# Designing a nanobody against a bacterial HPt domain

The target is a bacterial HPt domain-containing protein.

Target sequence: MNFKELAENLYLDEDEYLELLVLFLETGTADLKKCLAAITAGDAEQAARAIHTFKGSSGNMGLTELYEGAIAAEKDIKNSRLEQGAQKIQPMLEKMDALDALVKAKNSGPSA

Starting nanobody, numbered sequentially along the chain: QVQLVESGGGLVQAGGSLRLSCAASRSSYRFPLMGWYRQAPGKQRELVADISDGGSTNYADSVKGRFTIARDNAKNTAYLQMNSLKPEDTAVYYCNAKLENLPNAQLWGQGTQVTVSS

Structure prediction before any mutation:
Amino acid sequence: MNFKELAENLYLDEDEYLELLVLFLETGTADLKKCLAAITAGDAEQAARAIHTFKGSSGNMGLTELYEGAIAAEKDIKNSRLEQGAQKIQPMLEKMDALDALVKAKNSGPSA
Amino acid sequence: QVQLVESGGGLVQAGGSLRLSCAASRSSYRFPLMGWYRQAPGKQRELVADISDGGSTNYADSVKGRFTIARDNAKNTAYLQMNSLKPEDTAVYYCNAKLENLPNAQLWGQGTQVTVSS
């Protein structure tokens, strides 16, 4: 993951991008969890709204893998394939956790 | 951390004026919408005014004609001029801004107290 390149694509310096990325990791994870909860409740409309929000946020952050995953999950949800949509969300949650770990490591600096 | 810092609150007599400021921590972020909410004790937070980066304004009916919102895009700062203040305007005033990159993540200031005495 090249945070400097991602920041440059958004006309930000790296510190600015990382600051926004922390906010995205918070709100985006909540959106994905909200989507899964809505799927469990059978609420396809709420599930579609939650994943749509995540799609927009991930795209705005230039996080292409997450953005493409959200497109695919949204398509399943809108076509009443709620279980298939939920299965696509789990890898995105894992990616969010991995990004969170990378950001924390970057903010701590070199350990040795 | 992205921060909004309010200033300009205080105690004022009814009929008086105050000017609130809200400055964002970084000038490089873009905020399509900045605004002010207020919350009196025991009440829900309510919109007072907001302003888009293009200058479009929106006001609560209770403040129309008395309050004016403005912004300086170069400084990422919003201003709320409050004239003809009433005891009913007493509240904590919170700055709010929406980030362009994260439109569902809203930023809130810590709040500034406005107290209007009769």

Every structure and every change in binding described here is computed, not measured.

## The CDR3 loop

Will Pro103Gly let the binder engage the target more strongly? No, less strongly, the prediction says. The binder's Pro103 only grazes target Asn60, yet with glycine the complex cannot be modelled reliably. Proline restricts a backbone and glycine frees it, so this residue may matter for the shape of CDR3.

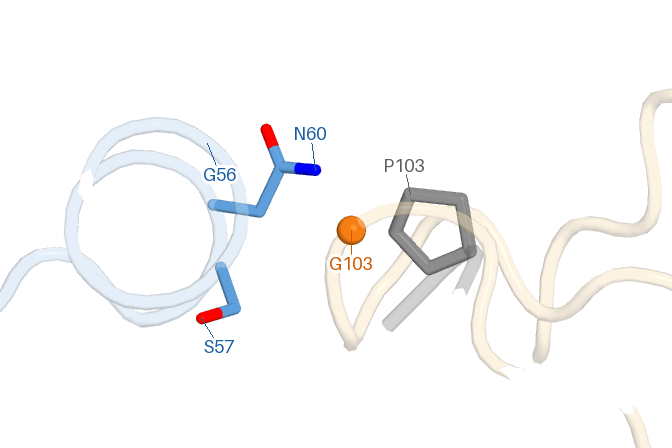
Pro103Gly near target Gly56, Ser57 and Asn60, with the old side chain gray, the new one orange and the target's residues blue. Dashes in these pictures mark polar contacts in a single prediction; the text goes by what most predictions agree on, which may be fewer bonds.

Is Leu107Tyr a gain-of-affinity substitution? No, it reduces predicted affinity. Leu107, late in CDR3, brushes target Leu23. The larger, more polar tyrosine may fit poorly there, but the variant has no dependable placement to check.

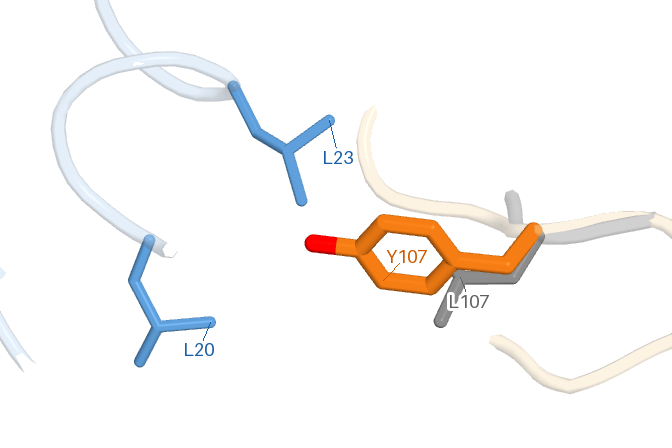
Leu107Tyr, overlaid on the earlier design's pose, near target Leu20 and Leu23.

## CDR1 and its surroundings

Should we expect Ser28His+Ala105Asp to boost binding? No, expect a decline. Ser28 in CDR1 hydrogen-bonds to target Glu16, while Ala105 in CDR3 lightly touches target Thr27. The variant's docking is uncertain, and either mutation could be responsible.

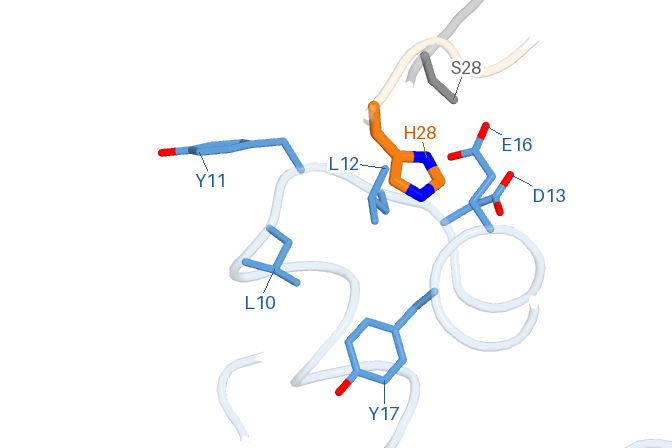
Ser28His, overlaid on the earlier design's pose, near target Tyr11, Leu12, Asp13 and Glu16.

How does Tyr29Arg alter the way the binder recognises the target? Predicted recognition worsens. The binder's Tyr29 lies against target Leu12, Glu16, Glu19 and Leu20, and hydrogen-bonds to Glu19 and the backbone of Glu16. Arginine might seem a natural partner for glutamates, but it yields no convincing complex. The two leucines probably call for a nonpolar neighbour.

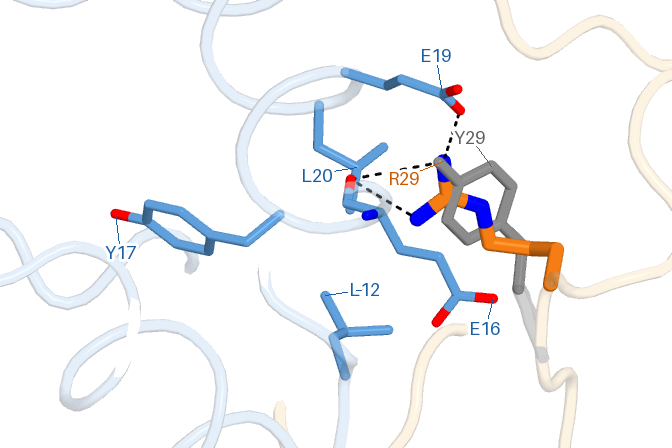
Tyr29Arg among target Leu12, Glu16, Glu19 and Leu20.

In what direction, if any, would Tyr29Ile+Ala105Met move binding? Downward, by prediction. Isoleucine is nonpolar but lacks tyrosine's reach and hydroxyl, and methionine adds bulk where alanine just meets target Thr27. With no trustworthy pose, we cannot divide the blame.

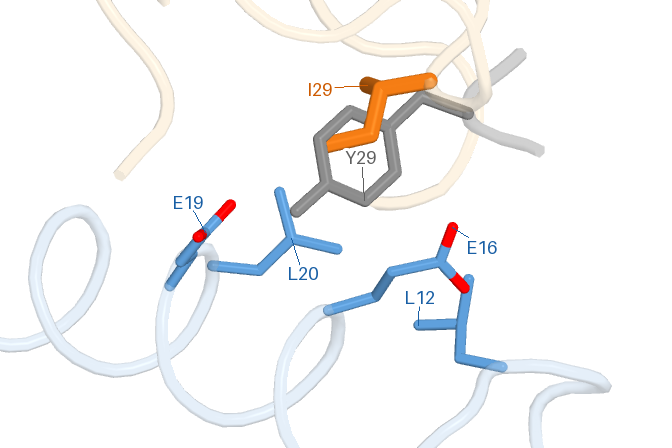
Tyr29Ile among target Leu12, Glu16, Glu19 and Leu20.

Should we prioritize Phe31Tyr when choosing which binders to make? Yes, predicted binding rises, and this variant becomes the current lead. Neither ring at this CDR1 position makes a lasting contact with the target. Elsewhere, the binder's Gln1 loses its backbone hydrogen bond to target Glu19, Leu99 eases away from target Leu20, and Leu102 from target Ser57. The contacts do not explain the gain.

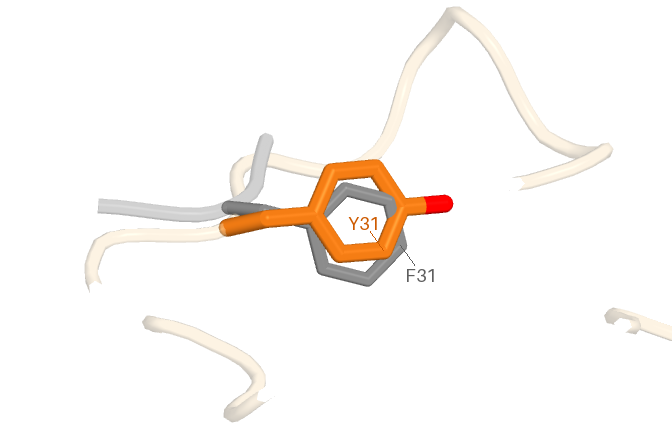
Phe31Tyr, with no target residue close enough to be drawn.

## The middle of CDR3, alongside CDR1

Will Leu102Ile let the binder engage the target more strongly? No, the modelled binding is weaker. In the current lead, Leu102 of CDR3 nestles against target Leu20, Leu23, Phe24 and Met61. Isoleucine keeps Phe24 and Met61 but loses both leucines. The two side chains are isomers, so shape is the likely cause: isoleucine branches nearer the backbone and covers less of this hydrophobic patch.

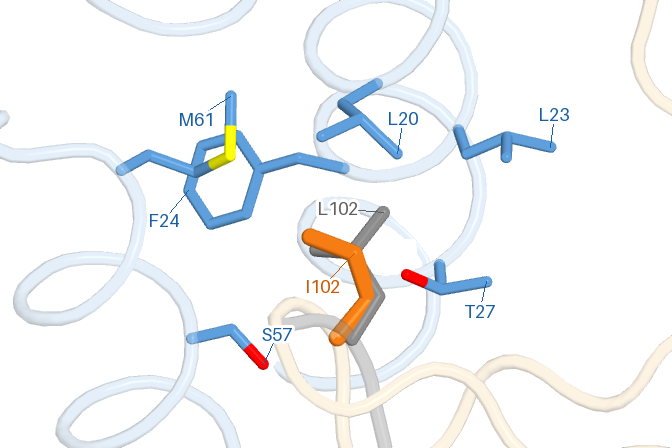
Leu102Ile near target Leu20, Leu23, Phe24 and Met61.

Is Tyr29Ile+Leu102Ile a gain-of-affinity substitution? No, predicted affinity drops sharply, and the binder finds no reliable placement. Both original residues touch target Leu20, one from each loop. The loss exceeds that of Leu102Ile alone, suggesting that isoleucine at 29 adds a cost of its own.

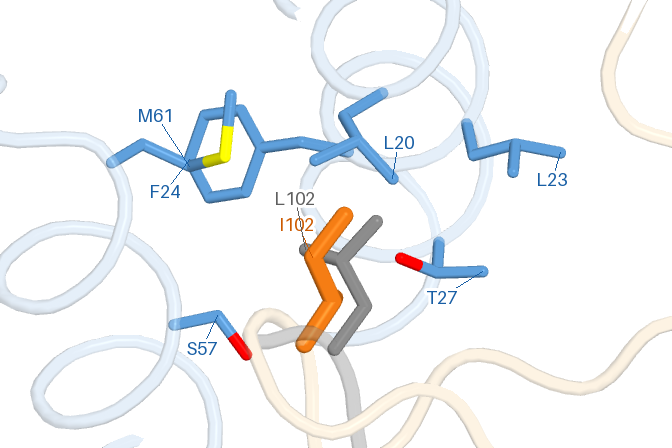
Leu102Ile, from the double mutant, near target Leu20, Leu23, Phe24 and Met61.

Should we expect Ser28Tyr to boost binding? No, expect a steep decline. The small serine that hydrogen-bonds to target Glu16 gives way to a large, rigid ring. That ring may be hard to accommodate, although the pose is too uncertain to show how.

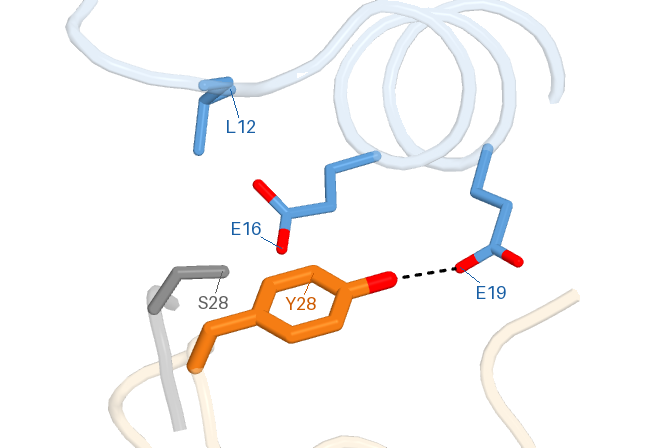
Ser28Tyr near target Leu12, Glu16 and Glu19.

How does Leu102Tyr+Pro103Gln alter recognition? It worsens greatly in the prediction, leaving no credible docking. Tyrosine brings bulk and a hydroxyl to the hydrophobic patch that leucine covers. Glutamine replaces the rigid proline, which in the current lead skims target Thr53 and Ser57. Each position has already fared badly with another replacement, so both may contribute.

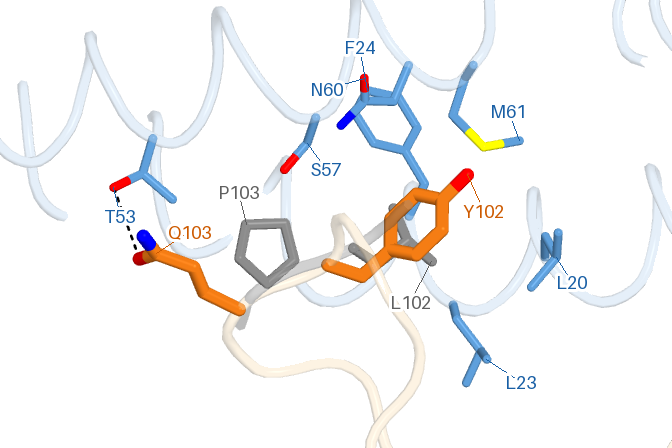
Leu102Tyr+Pro103Gln near target Leu20, Leu23, Phe24, Thr53, Ser57 and Met61.

## Position 29 and the flanks of CDR3

In what direction would Tyr29Phe+Asn104Ser move binding? Upward, the prediction says, and both mutations join the current lead. Phenylalanine still rests on target Leu12, Glu16 and Leu20, but gives up tyrosine's hydrogen bonds and its contact with Glu19. In CDR3, serine keeps the hydrogen bond to target Asp31 that asparagine makes in the preceding lead. The binder's Gln1 regains its backbone bond to target Glu19, while Val2 stops packing there. Neither mutation can claim the gain alone, but tyrosine's hydrogen bonds appear dispensable.

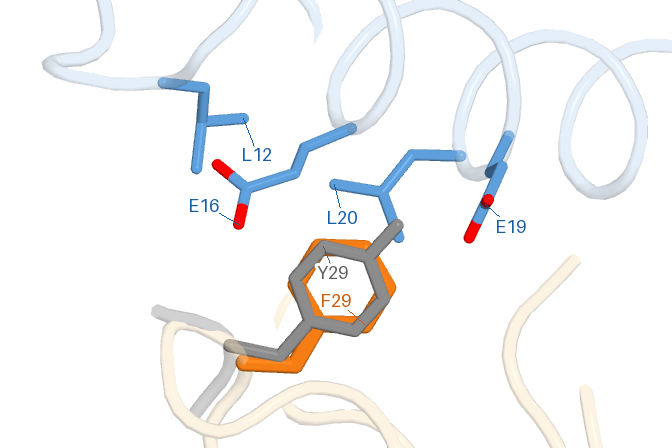
Tyr29Phe among target Leu12, Glu16, Glu19 and Leu20.

Should we prioritize Phe29Ile+Asn101Asp? No, predicted binding falls a long way. Ile29 retains target Leu20 but loses Leu12 and Glu16. Asp101 in CDR3 keeps the backbone hydrogen bond to target Asn60 and leans on that residue, leaving Leu20. Added contacts from the binder's Val2 and Leu102 do not compensate. Reduced coverage of the leucines may hurt, as may a negative charge facing an acidic target.

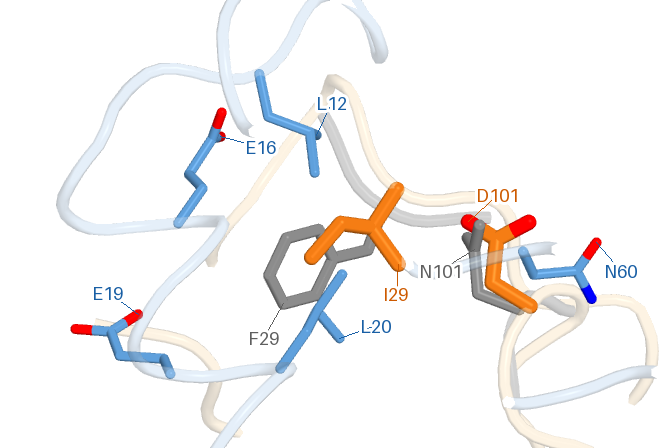
Phe29Ile+Asn101Asp near target Leu12, Glu16, Leu20 and Asn60.

Will Leu99Phe+Glu100Ile let the binder engage the target more strongly? No, less strongly in the model. Within CDR3, Phe99 presses against target Leu20 and Leu23, which leucine only grazes, while position 100 stays marginal to target Asn60. The contacts offer no reason for the loss: more packing need not mean a better design.

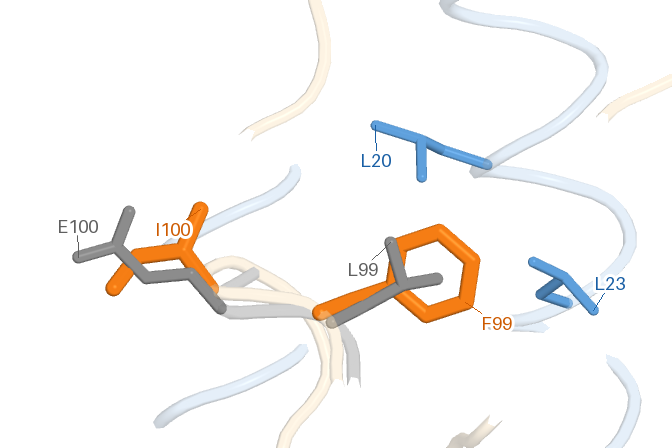
Leu99Phe+Glu100Ile near target Leu20 and Leu23.

## Around the target's acidic residues

Is Ser28Arg+Phe29Tyr a gain-of-affinity substitution? No, predicted affinity is about unchanged, and the current lead stays. Arg28 lies against target Leu12 and forms salt bridges with Asp13 and Glu16, while Tyr29 recovers its hydrogen bonds. A few other contacts shift as well. Exposed polar groups must shed water to pair up, which may explain the lack of benefit, or the two mutations may offset each other.

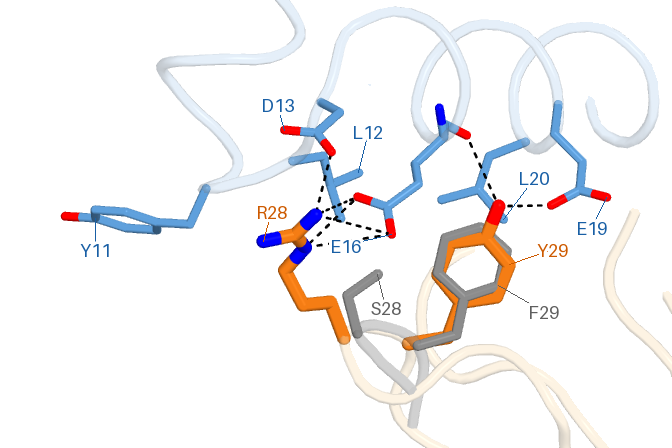
Ser28Arg+Phe29Tyr near target Leu12, Asp13, Glu16, Glu19 and Leu20.

Should we expect Lys98Glu to boost binding? No, expect a decline. Neither residue at this early CDR3 position touches the target consistently, so contacts give no explanation. Reversing the charge might repel the acidic target from a distance or unsettle the loop.

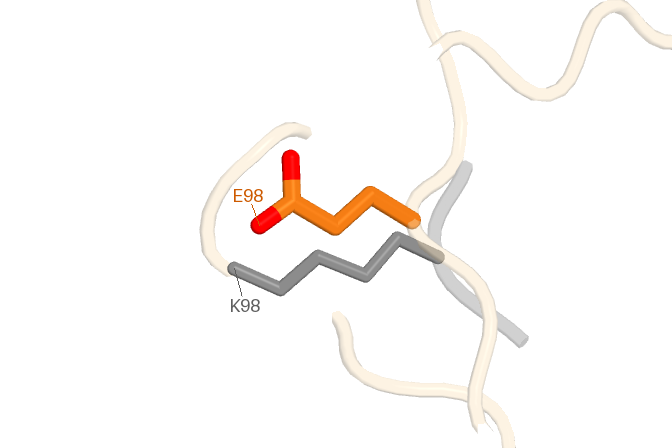
Lys98Glu, with no target residue close enough to be drawn.

How does Arg26Lys alter recognition? Predicted recognition worsens. Arg26 in CDR1 forms salt bridges with target Asp15 and Glu19 and rests against Glu16. Lysine keeps only the bridge to Glu19. Arginine's broad, flat tip may span these acids better, though that does not show that the position needs a charge.

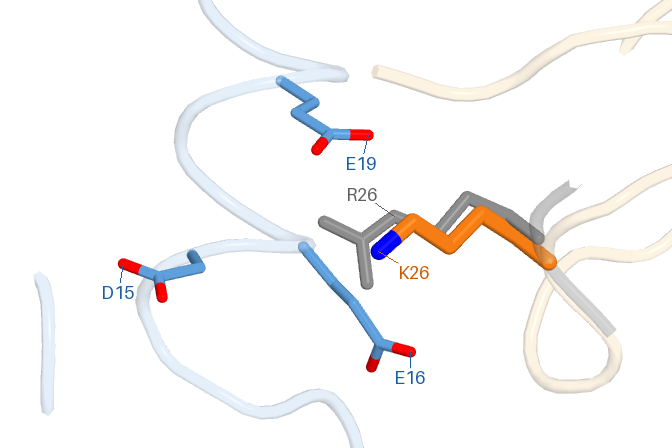
Arg26Lys near target Asp15, Glu16 and Glu19.

## The two loops along the target's helices

In what direction would Asn101Leu move binding? Upward in the prediction, making this the current lead. The backbone hydrogen bond to target Asn60 survives, and the side chain trades contact with target Leu20 for packing against Asn60. The binder's Arg26 also gains a salt bridge to target Glu16. Asp101 makes similar contacts in a variant that fares badly, so leucine's advantage may be its nonpolar character beside the hydrophobic patch.

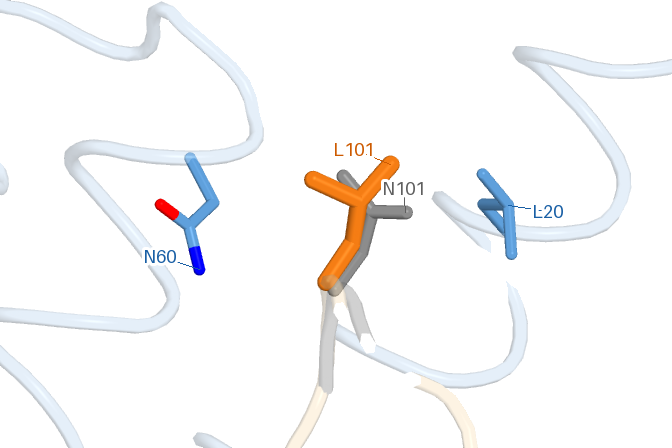
Asn101Leu near target Leu20 and Asn60.

Should we prioritize Ser28His+Ser104Gln? No, predicted binding falls. His28 keeps the hydrogen bond to target Glu16 and adds packing there, but the binder's Arg26 loses its bridge to that glutamate. The longer Gln104 abandons target Asp31 for hydrogen bonds to Thr27 and Ser57. Either lost interaction could outweigh the new ones.

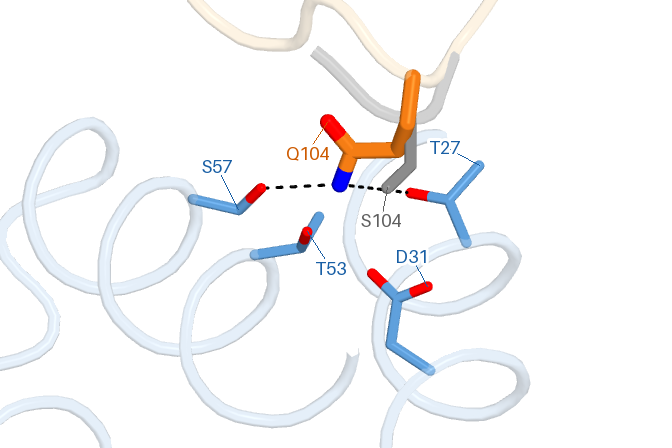
Ser104Gln near target Thr27, Asp31, Thr53 and Ser57.

Will Arg26Thr+Phe29Leu let the binder engage the target more strongly? Yes, more strongly by prediction, and both mutations are kept. Thr26 gives up arginine's salt bridges and only brushes target Leu12 and Glu16. Leu29 loses target Glu16 but holds both Leu12 and Leu20, which Ile29 fails to do. The binder's Gln1 and Ser28 lose their hydrogen bonds to target Glu19 and Glu16, while framework Val2 settles against target Glu16, Glu19 and Leu20. The smaller side chains may allow this closer fit, though their separate roles are untested.

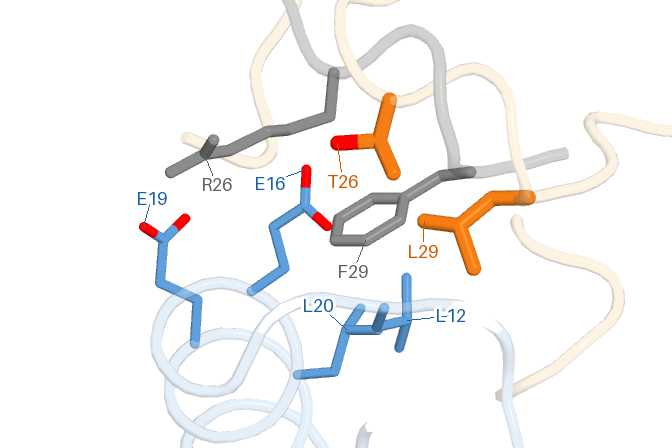
Arg26Thr+Phe29Leu near target Leu12, Glu16, Glu19 and Leu20.

## What this target wants from a binder

The best design overall carries Arg26Thr+Tyr29Leu+Phe31Tyr+Asn101Leu+Asn104Ser. It is predicted to bind far better than the starting nanobody, and its interface is modelled with confidence.

Final sequence: QVQLVESGGGLVQAGGSLRLSCAASTSSLRYPLMGWYRQAPGKQRELVADISDGGSTNYADSVKGRFTIARDNAKNTAYLQMNSLKPEDTAVYYCNAKLELLPSAQLWGQGTQVTVSS

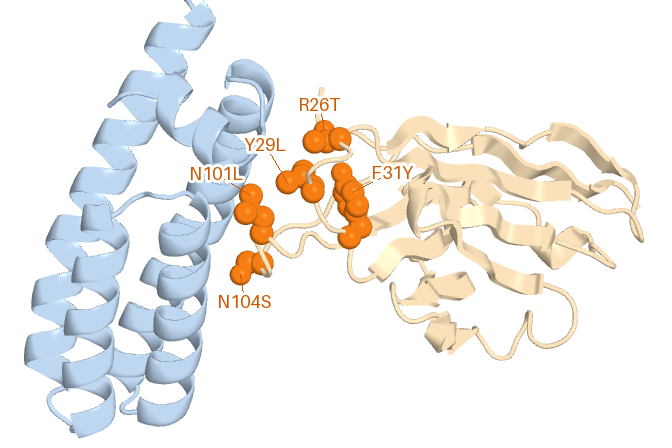
The final complex, with the target pale blue, the binder pale orange and the side chains that differ from the start as orange spheres.

The predictions favor well-shaped nonpolar side chains at the centre. Binder position 102 suits leucine, which in the final design covers target Leu20, Leu23, Phe24, Ser57 and Met61. Position 29 suits leucine or phenylalanine, spanning target Leu12 and Leu20. Leu101 rests on target Asn60 and Met61 and keeps its backbone hydrogen bond to Asn60, while Val2 meets target Glu16, Glu19 and Leu20.

At the edges, they favor small polar residues. The binder's Ser104 hydrogen-bonds to target Asp31 and touches Thr27, and Ser28 ends up against target Tyr11, bonded to its backbone. They also favor Tyr31, Lys98, Pro103 and Leu107, although these make little direct contact.

The replacements to avoid are isoleucine at 102, arginine at 29, tyrosine at 28 and lysine in place of Arg26. Isoleucine at 29, histidine at 28 and added acids in CDR3 also appear only in designs predicted to bind less well. Salt bridges to the target's acidic residues seem optional, since the best design does without them.